Substitutions in a minibinder against a phasin domain-containing protein

The target is a phasin domain-containing protein, with this sequence: MQLDYEPHAALYKYGFNSLLASASGYFDTLRQLRTLQLRTDKEMLAFVQHARDQVDAADTAGALLAVQQSFMLELFGRELAYLRELEKIAREATALTAAAIRSSQSPWQERMAQIAEGAAQFLSQGNGAGGDRQGDAAAADRHAQPTA

The starting minibinder has this sequence: ESKKFFSFFPLVFFLFFATRRAAEIFDAVLVERVEARVARIEQDDDDDDDDDDRRRRLRRAARRALRALRRFRRKLRRARRLLRRLARRFRRA

Here is the predicted structure of the unmutated complex.
Amino acid sequence: MQLDYEPHAALYKYGFNSLLASASGYFDTLRQLRTLQLRTDKEMLAFVQHARDQVDAADTAGALLAVQQSFMLELFGRELAYLRELEKIAREATALTAAAIRSSQSPWQERMAQIAEGAAQFLSQGNGAGGDRQGDAAAADRHAQPTA
Amino acid sequence: ESKKFFSFFPLVFFLFFATRRAAEIFDAVLVERVEARVARIEQDDDDDDDDDDRRRRLRRAARRALRALRRFRRKLRRARRLLRRLARRFRRA
């Protein structure tokens, strides 16, 4: 048997692993975003309910104005915190994309472009749960002699 | 007195909902690009080019995504500055 099969398999594995790494980065960004949104929504629900309780307990106009002021000040703070966390996620995605472009290698360029396109599509579609590729893992069952 | 509250509350409440939908800011930019891309695909019968053409298209997409991410981050920083300014004006009022 010739060694031609081994070099092609190695190149294919490298390309496939690069694609998987790109998908991993994309889904990690999605996970961070969805986690932030879910956590913030839970916190806002509790915050709003607490404010409703304060309104119900207020029995003077002065008490109601105090509830209003406290609510607005805390709303400002909570929104600033949310925007800060969102920028952090976007900053990390930006840095990853910029680093890939700086590397200028074909496999790396393809991988980073796929991450960036995936992030862009996620924000428009949001349909990333259980991407059904019918992944034919059977095609990856090759007899690569080196195991590392 | 209550005029200050009624002046600030609708603006801040609207800003809160707009920034909570920050993913839709990304979506609006992506929808515009997707619509343009679909129109190109329907009008163009692009040939089956070699891998070099595919790589060039992917590089252009990566640059577009990078620009969109940087623009989104600038919008986030602007929104944070606006919110801080509104909070200061509310405290002074």
């Amino acid at each position: 048997m010739q060694l031609d099969y081994e070099p092609h398999a190695a190149l294919y594995k490298y390309g496939f692993n690069s694609l998987l790494a790109s998908a991993s980065g994309y889904f990690d960004t999605l996970r961070q975003l969805r986690t932030l949104q879910l956590r913030t929504d839970k916190e806002m629900l509790a915050f709003v309910q607490h404010a409703r309780d304060q309104v119900d307990a207020a029995d003077t106009a002065g008490a109601l104005l105090a509830v209003q002021q406290s609510f607005m000040l805390e709303l400002f703070g909570r929104e600033l915190a949310y925007l800060r966390e969102l920028e952090k996620i976007a900053r990390e995605a930006t840095a990853l994309t910029a680093a890939a472009i700086r590397s200028s290698q074909s496999p790396w360029q393809e991988r980073m472009a796929q991450i960036a396109e995936g992030a862009a599509q996620f924000l428009s579609q949001g349909n990333g749960a259980g991407g059904d590729r019918q992944g034919d893992a059977a095609a990856a069952d090759r007899h690569a002699q080196p195991t590392a | 007195e209550s005029k200050k509250f009624f002046s600030f509350f609708p603006l801040v409440f609207f800003l809160f909902f707009a920034t909570r939908r920050a993913a839709e800011i990304f979506d609006a930019v992506l929808v515009e690009r997707v619509e343009a891309r679909v129109a190109r695909i329907e009008q163009d019968d692009d040939d089956d080019d070699d891998d070099d053409d595919r790589r060039r298209r992917l590089r252009r997409a990566a640059r577009r995504a990078l620009r969109a991410l940087r623009r989104f981050r600038r919008k986030l920083r602007r929104a944070r500055r606006l919110l801080r300014r509104l909070a200061r004006r509310f405290r002074r009022a």

Every structure and every effect on binding described here is computed rather than measured.

We begin with L30Q/L83F. Binder Leu30, in the first helix, has no lasting contact with the target, while binder Leu83, in the second helix, rests against target Phe76, Glu79 and Leu80. Predicted binding is weaker, and we keep the starting design. The mutant cannot be placed reliably on the target. A phenylalanine ring may be too bulky for the leucine's site, though the glutamine could also contribute.

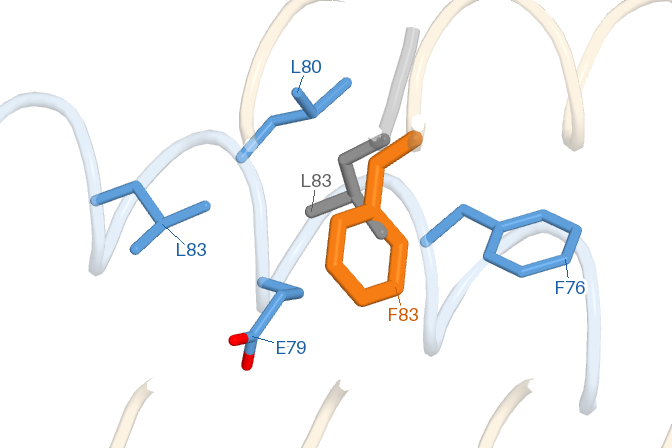
L83F beside target Phe76, Glu79 and Leu80, with the old side chain in gray, the new one in orange and target residues in blue. These views use one predicted model apiece and draw its polar contacts as dashes; the text goes by what most predictions agree on, which may be fewer bonds.

Next comes L58I/R59Y/L66H/A87Q, all in the second helix. Binder Leu58 and Arg59 make no regular contact, but Leu66 touches target Thr97 and Ile101, and Ala87 touches target Phe76. This mutant comes out far behind in the prediction, with no trustworthy bound arrangement. Plausibly, the more polar histidine and glutamine are poor partners for those largely nonpolar surfaces.

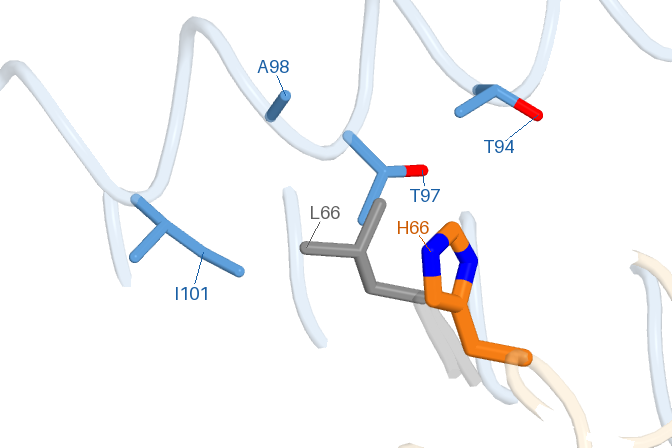
L66H, overlaid on the earlier pose, near target Thr94, Thr97, Ala98 and Ile101.

Now consider F5Q/R20Q/L69G/R80A. Binder Phe5, in a loop, lies against target Gln68 and Met72. Arg20, in the first helix, forms a salt bridge with target Asp41 and touches target Tyr82. On the second helix, Leu69 meets target Ala93 and Thr94, and Arg80 meets target Leu83. The calculation disfavors the mutant and leaves its placement uncertain. Each substitution shrinks a contacting side chain, so lost packing is a reasonable guess, but we cannot single one out.

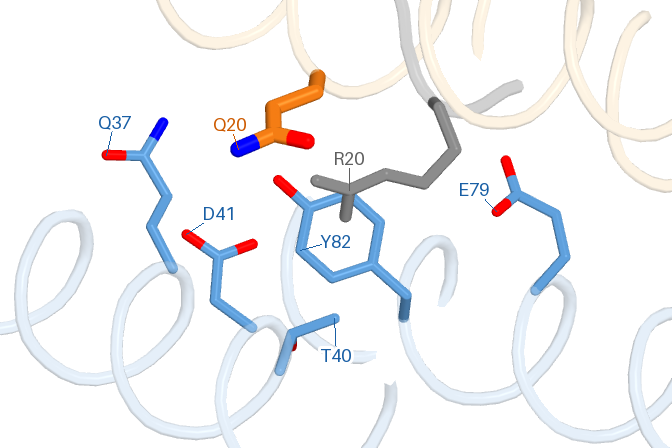
R20Q with target Gln37, Asp41, Glu79 and Tyr82.

In F6N/F16Y/R33G/A65W, only one of the replaced binder residues is consistently at the interface: Phe16, in the first helix, against target Met44 and Glu79. The mutant is expected to be a stronger binder, and it becomes the running best. Tyr16 keeps the same partners, Asn6 and Gly33 make no lasting contact, and Trp65 just grazes target Thr97. The binder shifts, however, bringing its Glu1 to target Leu65, its Leu30 to target Thr29 and its Val34 to target Tyr26. The gain may come from this broader engagement, although the local contacts do not reveal which substitution causes it.

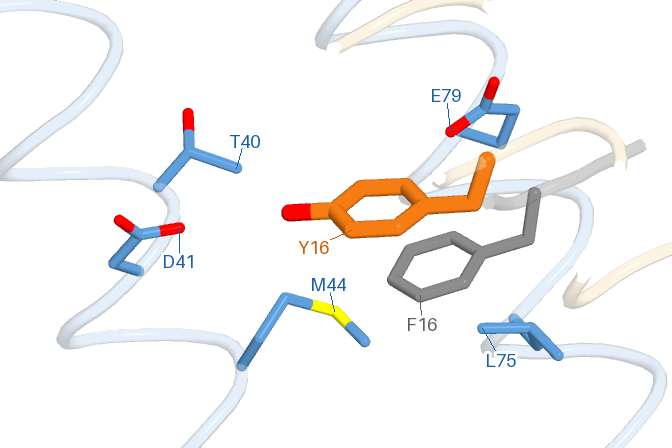
F16Y among target Asp41, Met44, Leu75 and Glu79.

On that background we try D27W/F90L. Binder Asp27, in the first helix, makes a salt bridge with target Arg34. Phe90, near the end of the second helix, nestles among target Gln69, Met72, Leu73 and Phe76. Predicted binding is much weaker, and no dependable complex emerges. Tryptophan cannot supply the negative charge, and leucine offers less surface than the ring it replaces. Either loss, or both, could be responsible.

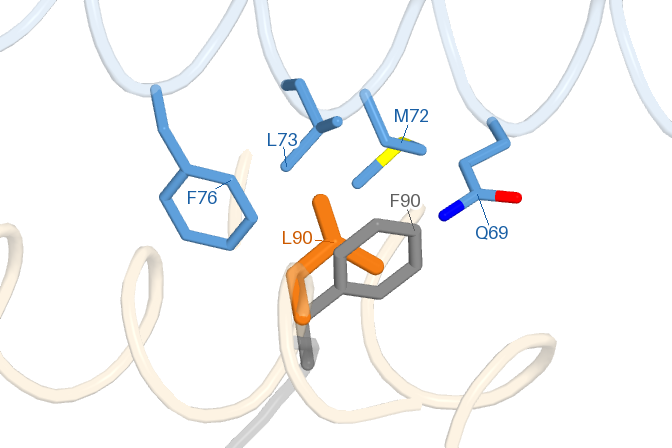
F90L, superimposed on the earlier pose, with target Gln69, Met72, Leu73 and Phe76.

V12A/V34F changes two valines in the binder's first helix. Val12 touches target Met72, Leu75 and Phe76, and Val34 touches target Tyr26. The calculation favors this mutant, so both substitutions are carried forward. Ala12 retains only target Met72, while Phe34 spreads across target Ser22, Ala23 and Tyr26. As the binder resettles, its Leu15 gains packing against target Phe76 and its Thr19 against target Glu79. The new ring probably covers the small residues beside the tyrosine well, and the alanine may give the helix room to move, but their effects are not separated.

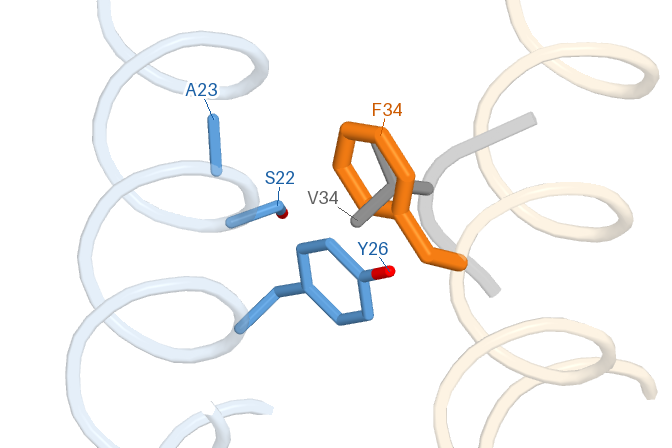
V34F next to target Ser22, Ala23 and Tyr26.

F34G/L76K alters that same binder Phe34, together with Leu76 in the second helix, which lies against target Leu86 and Glu87. The mutant is predicted to bind far worse, and its position on the target is unresolved. Glycine removes the ring and tends to loosen a helix. Lysine might in principle pair with the glutamate, but it is probably a poorer neighbor for the target's leucine.

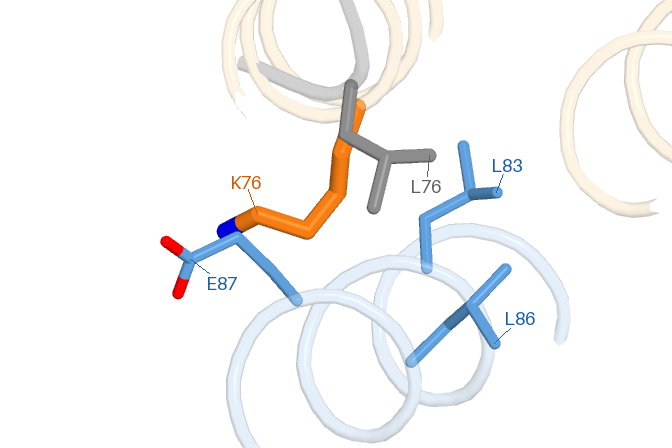
L76K, laid onto the earlier pose, near target Leu83, Leu86 and Glu87.

We move along the second helix with R73W/R77K/L83P/A87T. Binder Arg73 and Arg77 both form salt bridges with target Glu87, and Arg73 also touches target Ala90 and the like-charged Arg91. Binder Leu83 sits against target Phe76, Glu79 and Leu80, with binder Ala87 sharing that phenylalanine. This combination is strongly disfavored by the calculation, which yields no reliable contacts to inspect. Proline within a helix is a natural suspect because it breaks backbone hydrogen bonding, though losing Arg73's charge or crowding position 87 could matter too.

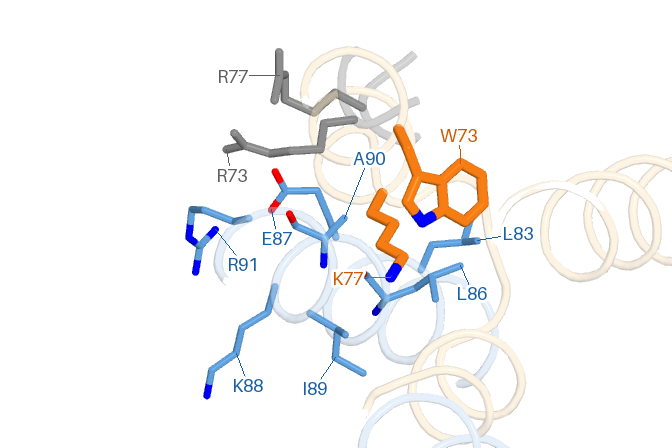
R73W and R77K, overlaid on the earlier pose, with target Glu87, Ala90 and Arg91.

Back on the first helix, we have F8Q/I41L. Binder Phe8 contacts target Gln68, Phe71 and Met72, and Ile41 contacts target Leu19. We get a mutant that is expected to be a weaker binder. Leu41 keeps its partner, but Gln8 only brushes target Met72. In the shifted complex, binder Phe9 reaches target Phe71 and binder Tyr16 hydrogen-bonds to target Asp41, while binder Leu11, Phe26 and Arg59 let go of target Met72, Thr29 and Gln105, respectively. Loss of the aromatic ring seems the likelier cause.

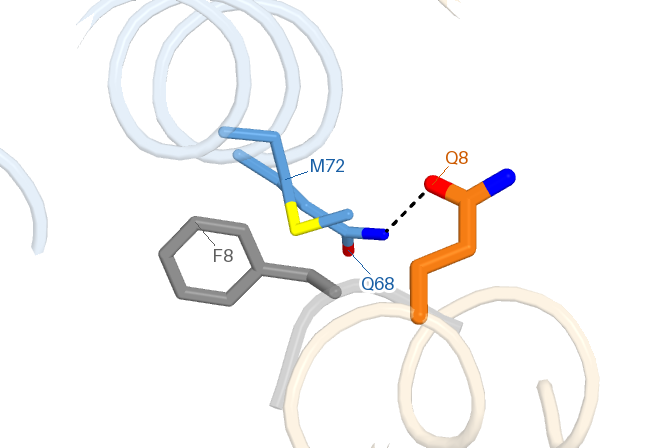
F8Q beside target Gln68 and Met72, with the old binder laid onto the new pose.

R20Q/R63L replaces an arginine in each binder helix. At this stage Arg20 makes only glancing contact with target Asp41, as Arg63 does with target Ile101. Predicted binding is essentially unchanged, and the running best stays as it is. The binder shifts, with Gln20 still skimming the aspartate and Leu63 sitting more fully against the isoleucine. That added packing brings no evident net benefit, and neither arginine appears essential here.

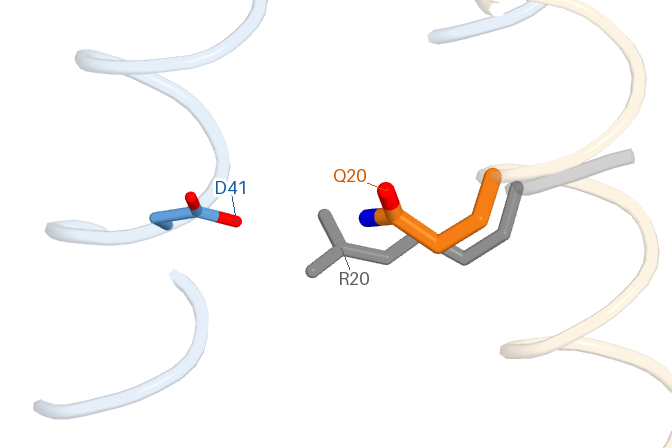
R20Q alongside target Asp41.

Take F26I/D27N/F34Y/L83K next. Binder Phe26, in the first helix, lies among target Thr29, Leu33, Leu86, Ile89 and Ala90. Binder Asp27 pairs with target Arg34, Phe34 covers target Ser22, Ala23 and Tyr26, and binder Leu83 meets target Phe76, Glu79 and Leu80. The prediction puts this mutant far behind the running best, without a credible bound structure. It removes a ring, neutralizes a salt bridge partner, adds a hydroxyl and puts a charge on a mostly hydrophobic patch. Any of these might contribute.

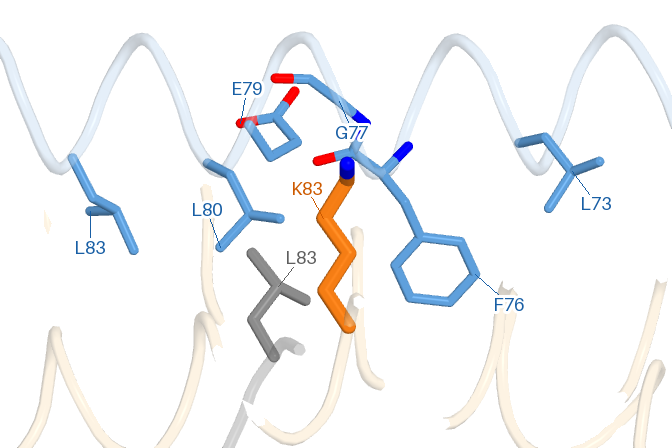
L83K, superimposed on the earlier pose, near target Phe76, Glu79 and Leu80.

F8N/R91K acts near the two ends of the binder's chain. Phe8 rests on target Gln68, Phe71 and Met72, and binder Arg91 leans on target Leu73. This mutant is predicted to bind worse. Lys91 preserves the leucine contact, whereas Asn8 hardly reaches target Met72. The binder moves, bringing its Phe9 and Phe13 onto target Phe71 and giving its Tyr16 a backbone hydrogen bond with target Glu79. Meanwhile its Leu11, Thr19 and Leu69 lose their packing against target Met72, Glu79 and Ala93, respectively. Both amides tried at position 8 point toward a preference for a large hydrophobic group, although neither is tested alone.

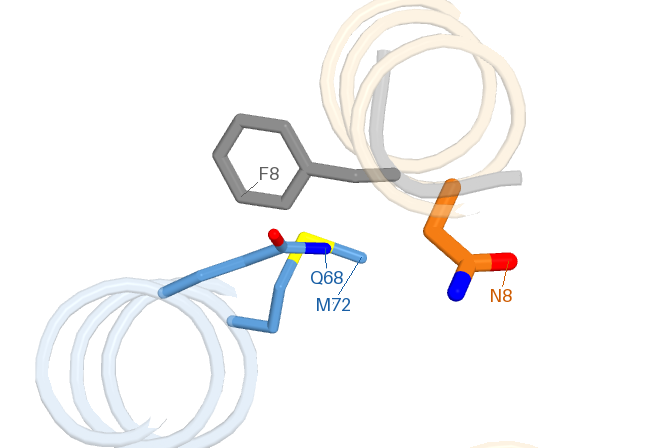
F8N with target Gln68 and Met72, the old binder overlaid on the new pose.

R37V is a single substitution in the first helix, where binder Arg37 hydrogen-bonds to target Ser18 and Ser22. It comes out ahead in the prediction and becomes the running best. Val37 gives up those hydrogen bonds and only lightly touches target Ser22. The binder also shifts, parting its Arg59 from target Gln105. The credit belongs to this substitution, yet the contacts do not explain it. Perhaps a compact side chain fits more easily between the helices than a long, charged one.

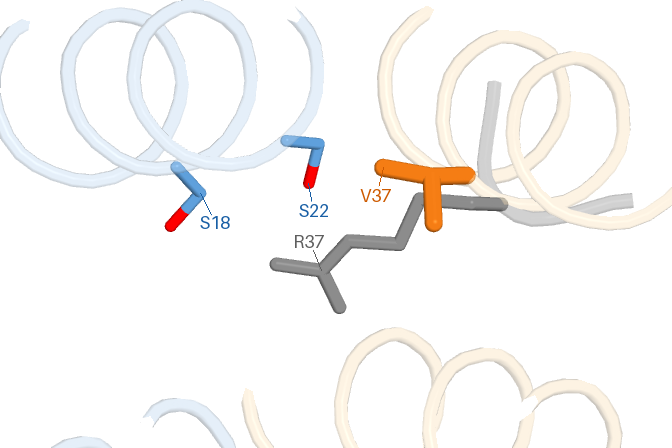
R37V near target Ser18 and Ser22.

F9L/D45M changes two residues of the binder's first helix, neither of which has a persistent target contact in the running best. Predicted binding is stronger, and we keep both. Leu9 remains unengaged, while Met45 now lies against target Tyr12. Nearby, binder Val38 gains target Leu19, and binder Ile41 gains target Gly15 and Ser18. A flexible, nonpolar methionine suits an aromatic neighbor and plausibly extends the interface, though a contribution from Leu9 cannot be excluded.

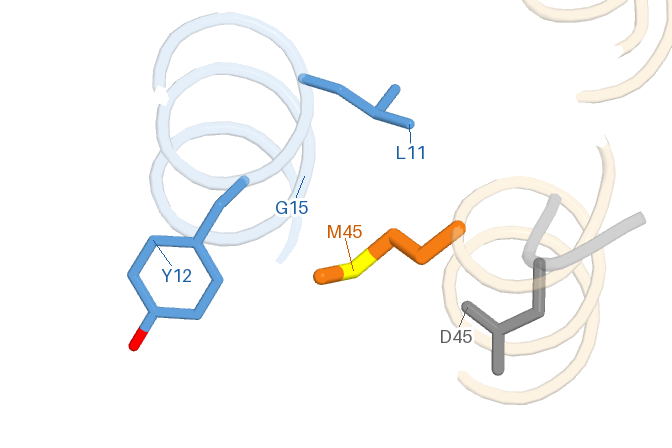
D45M with target Leu11, Tyr12 and Gly15, the old binder superimposed on the new pose.

L69G is a single substitution in the second helix, where binder Leu69 touches target Ala93. The mutant is expected to be a much weaker binder, and it finds no well-defined place on the target. Glycine probably costs both hydrophobic packing and helix stability. The same substitution appears in the disfavored F5Q/R20Q/L69G/R80A, and here it is enough by itself to lower predicted binding.

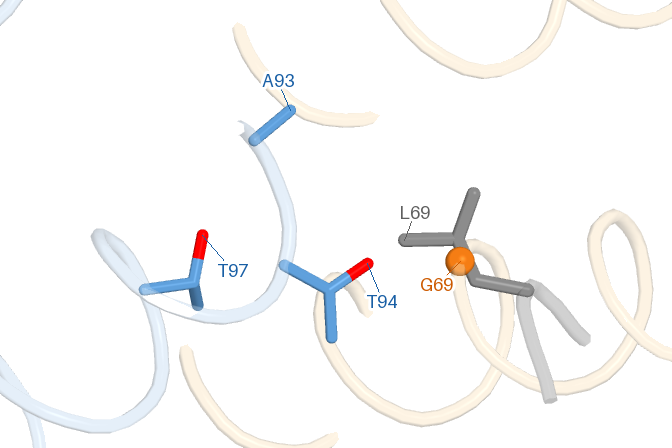
L69G beside target Ala93, Thr94 and Thr97.

The best design overall is therefore the one reached with F9L/D45M. Relative to the start it carries F6N/F9L/V12A/F16Y/R33G/V34F/R37V/D45M/A65W. It is predicted to bind far better than the starting design, and its interface is modelled with confidence.

Its sequence is: ESKKFNSFLPLAFFLYFATRRAAEIFDAVLVEGFEAVVARIEQDMDDDDDDDDRRRRLRRAARRWLRALRRFRRKLRRARRLLRRLARRFRRA

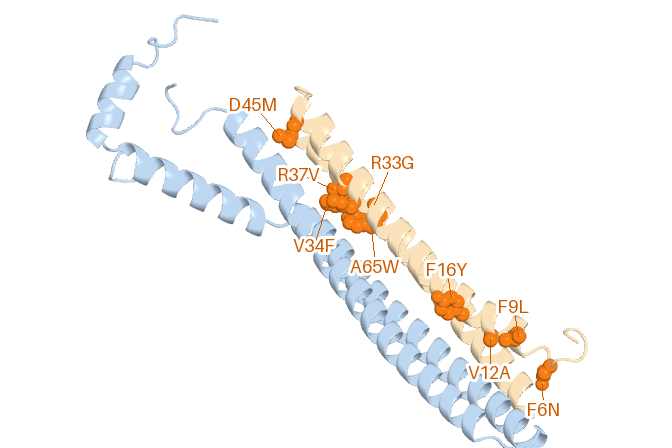
The whole final complex, with the target in pale blue, the binder in pale orange and side chains that differ from the start as orange spheres.

So what does this target want from a binder? The predictions favor two helices presenting long, mostly hydrophobic faces to the target's own helices. On the binder's first helix, they favor aromatic rings: Phe8 at target Met72, Phe26 among target Leu33, Leu86 and Ile89, and Phe34 at target Tyr26. They also favor compact side chains at binder positions 12 and 37, and a nonpolar run of Val38, Ile41 and Met45 reaching from target Leu19 to target Tyr12.

On the second helix, the modelled interface rests on binder leucines 66, 69, 76 and 83, which follow the target from Ile101 back to Phe76. The binder's small Ala87 and aromatic Phe90 complete the cover around that phenylalanine. The favored design also keeps complementary charges, with binder Asp27 facing target Arg34, and binder Arg73 and Arg77 facing target Glu87.

The calculations argue against glycine at binder position 69, and more tentatively against glycine or proline at other contacting helix positions, polar or charged replacements on the hydrophobic faces, and trimming the contacting rings at positions 8, 26, 34 and 90. Only R37V and L69G are tested alone, so the other preferences are inferences from grouped substitutions and modelled contacts. Across them, the predictions tend to favor well-fitted nonpolar packing spread along the length of both helices.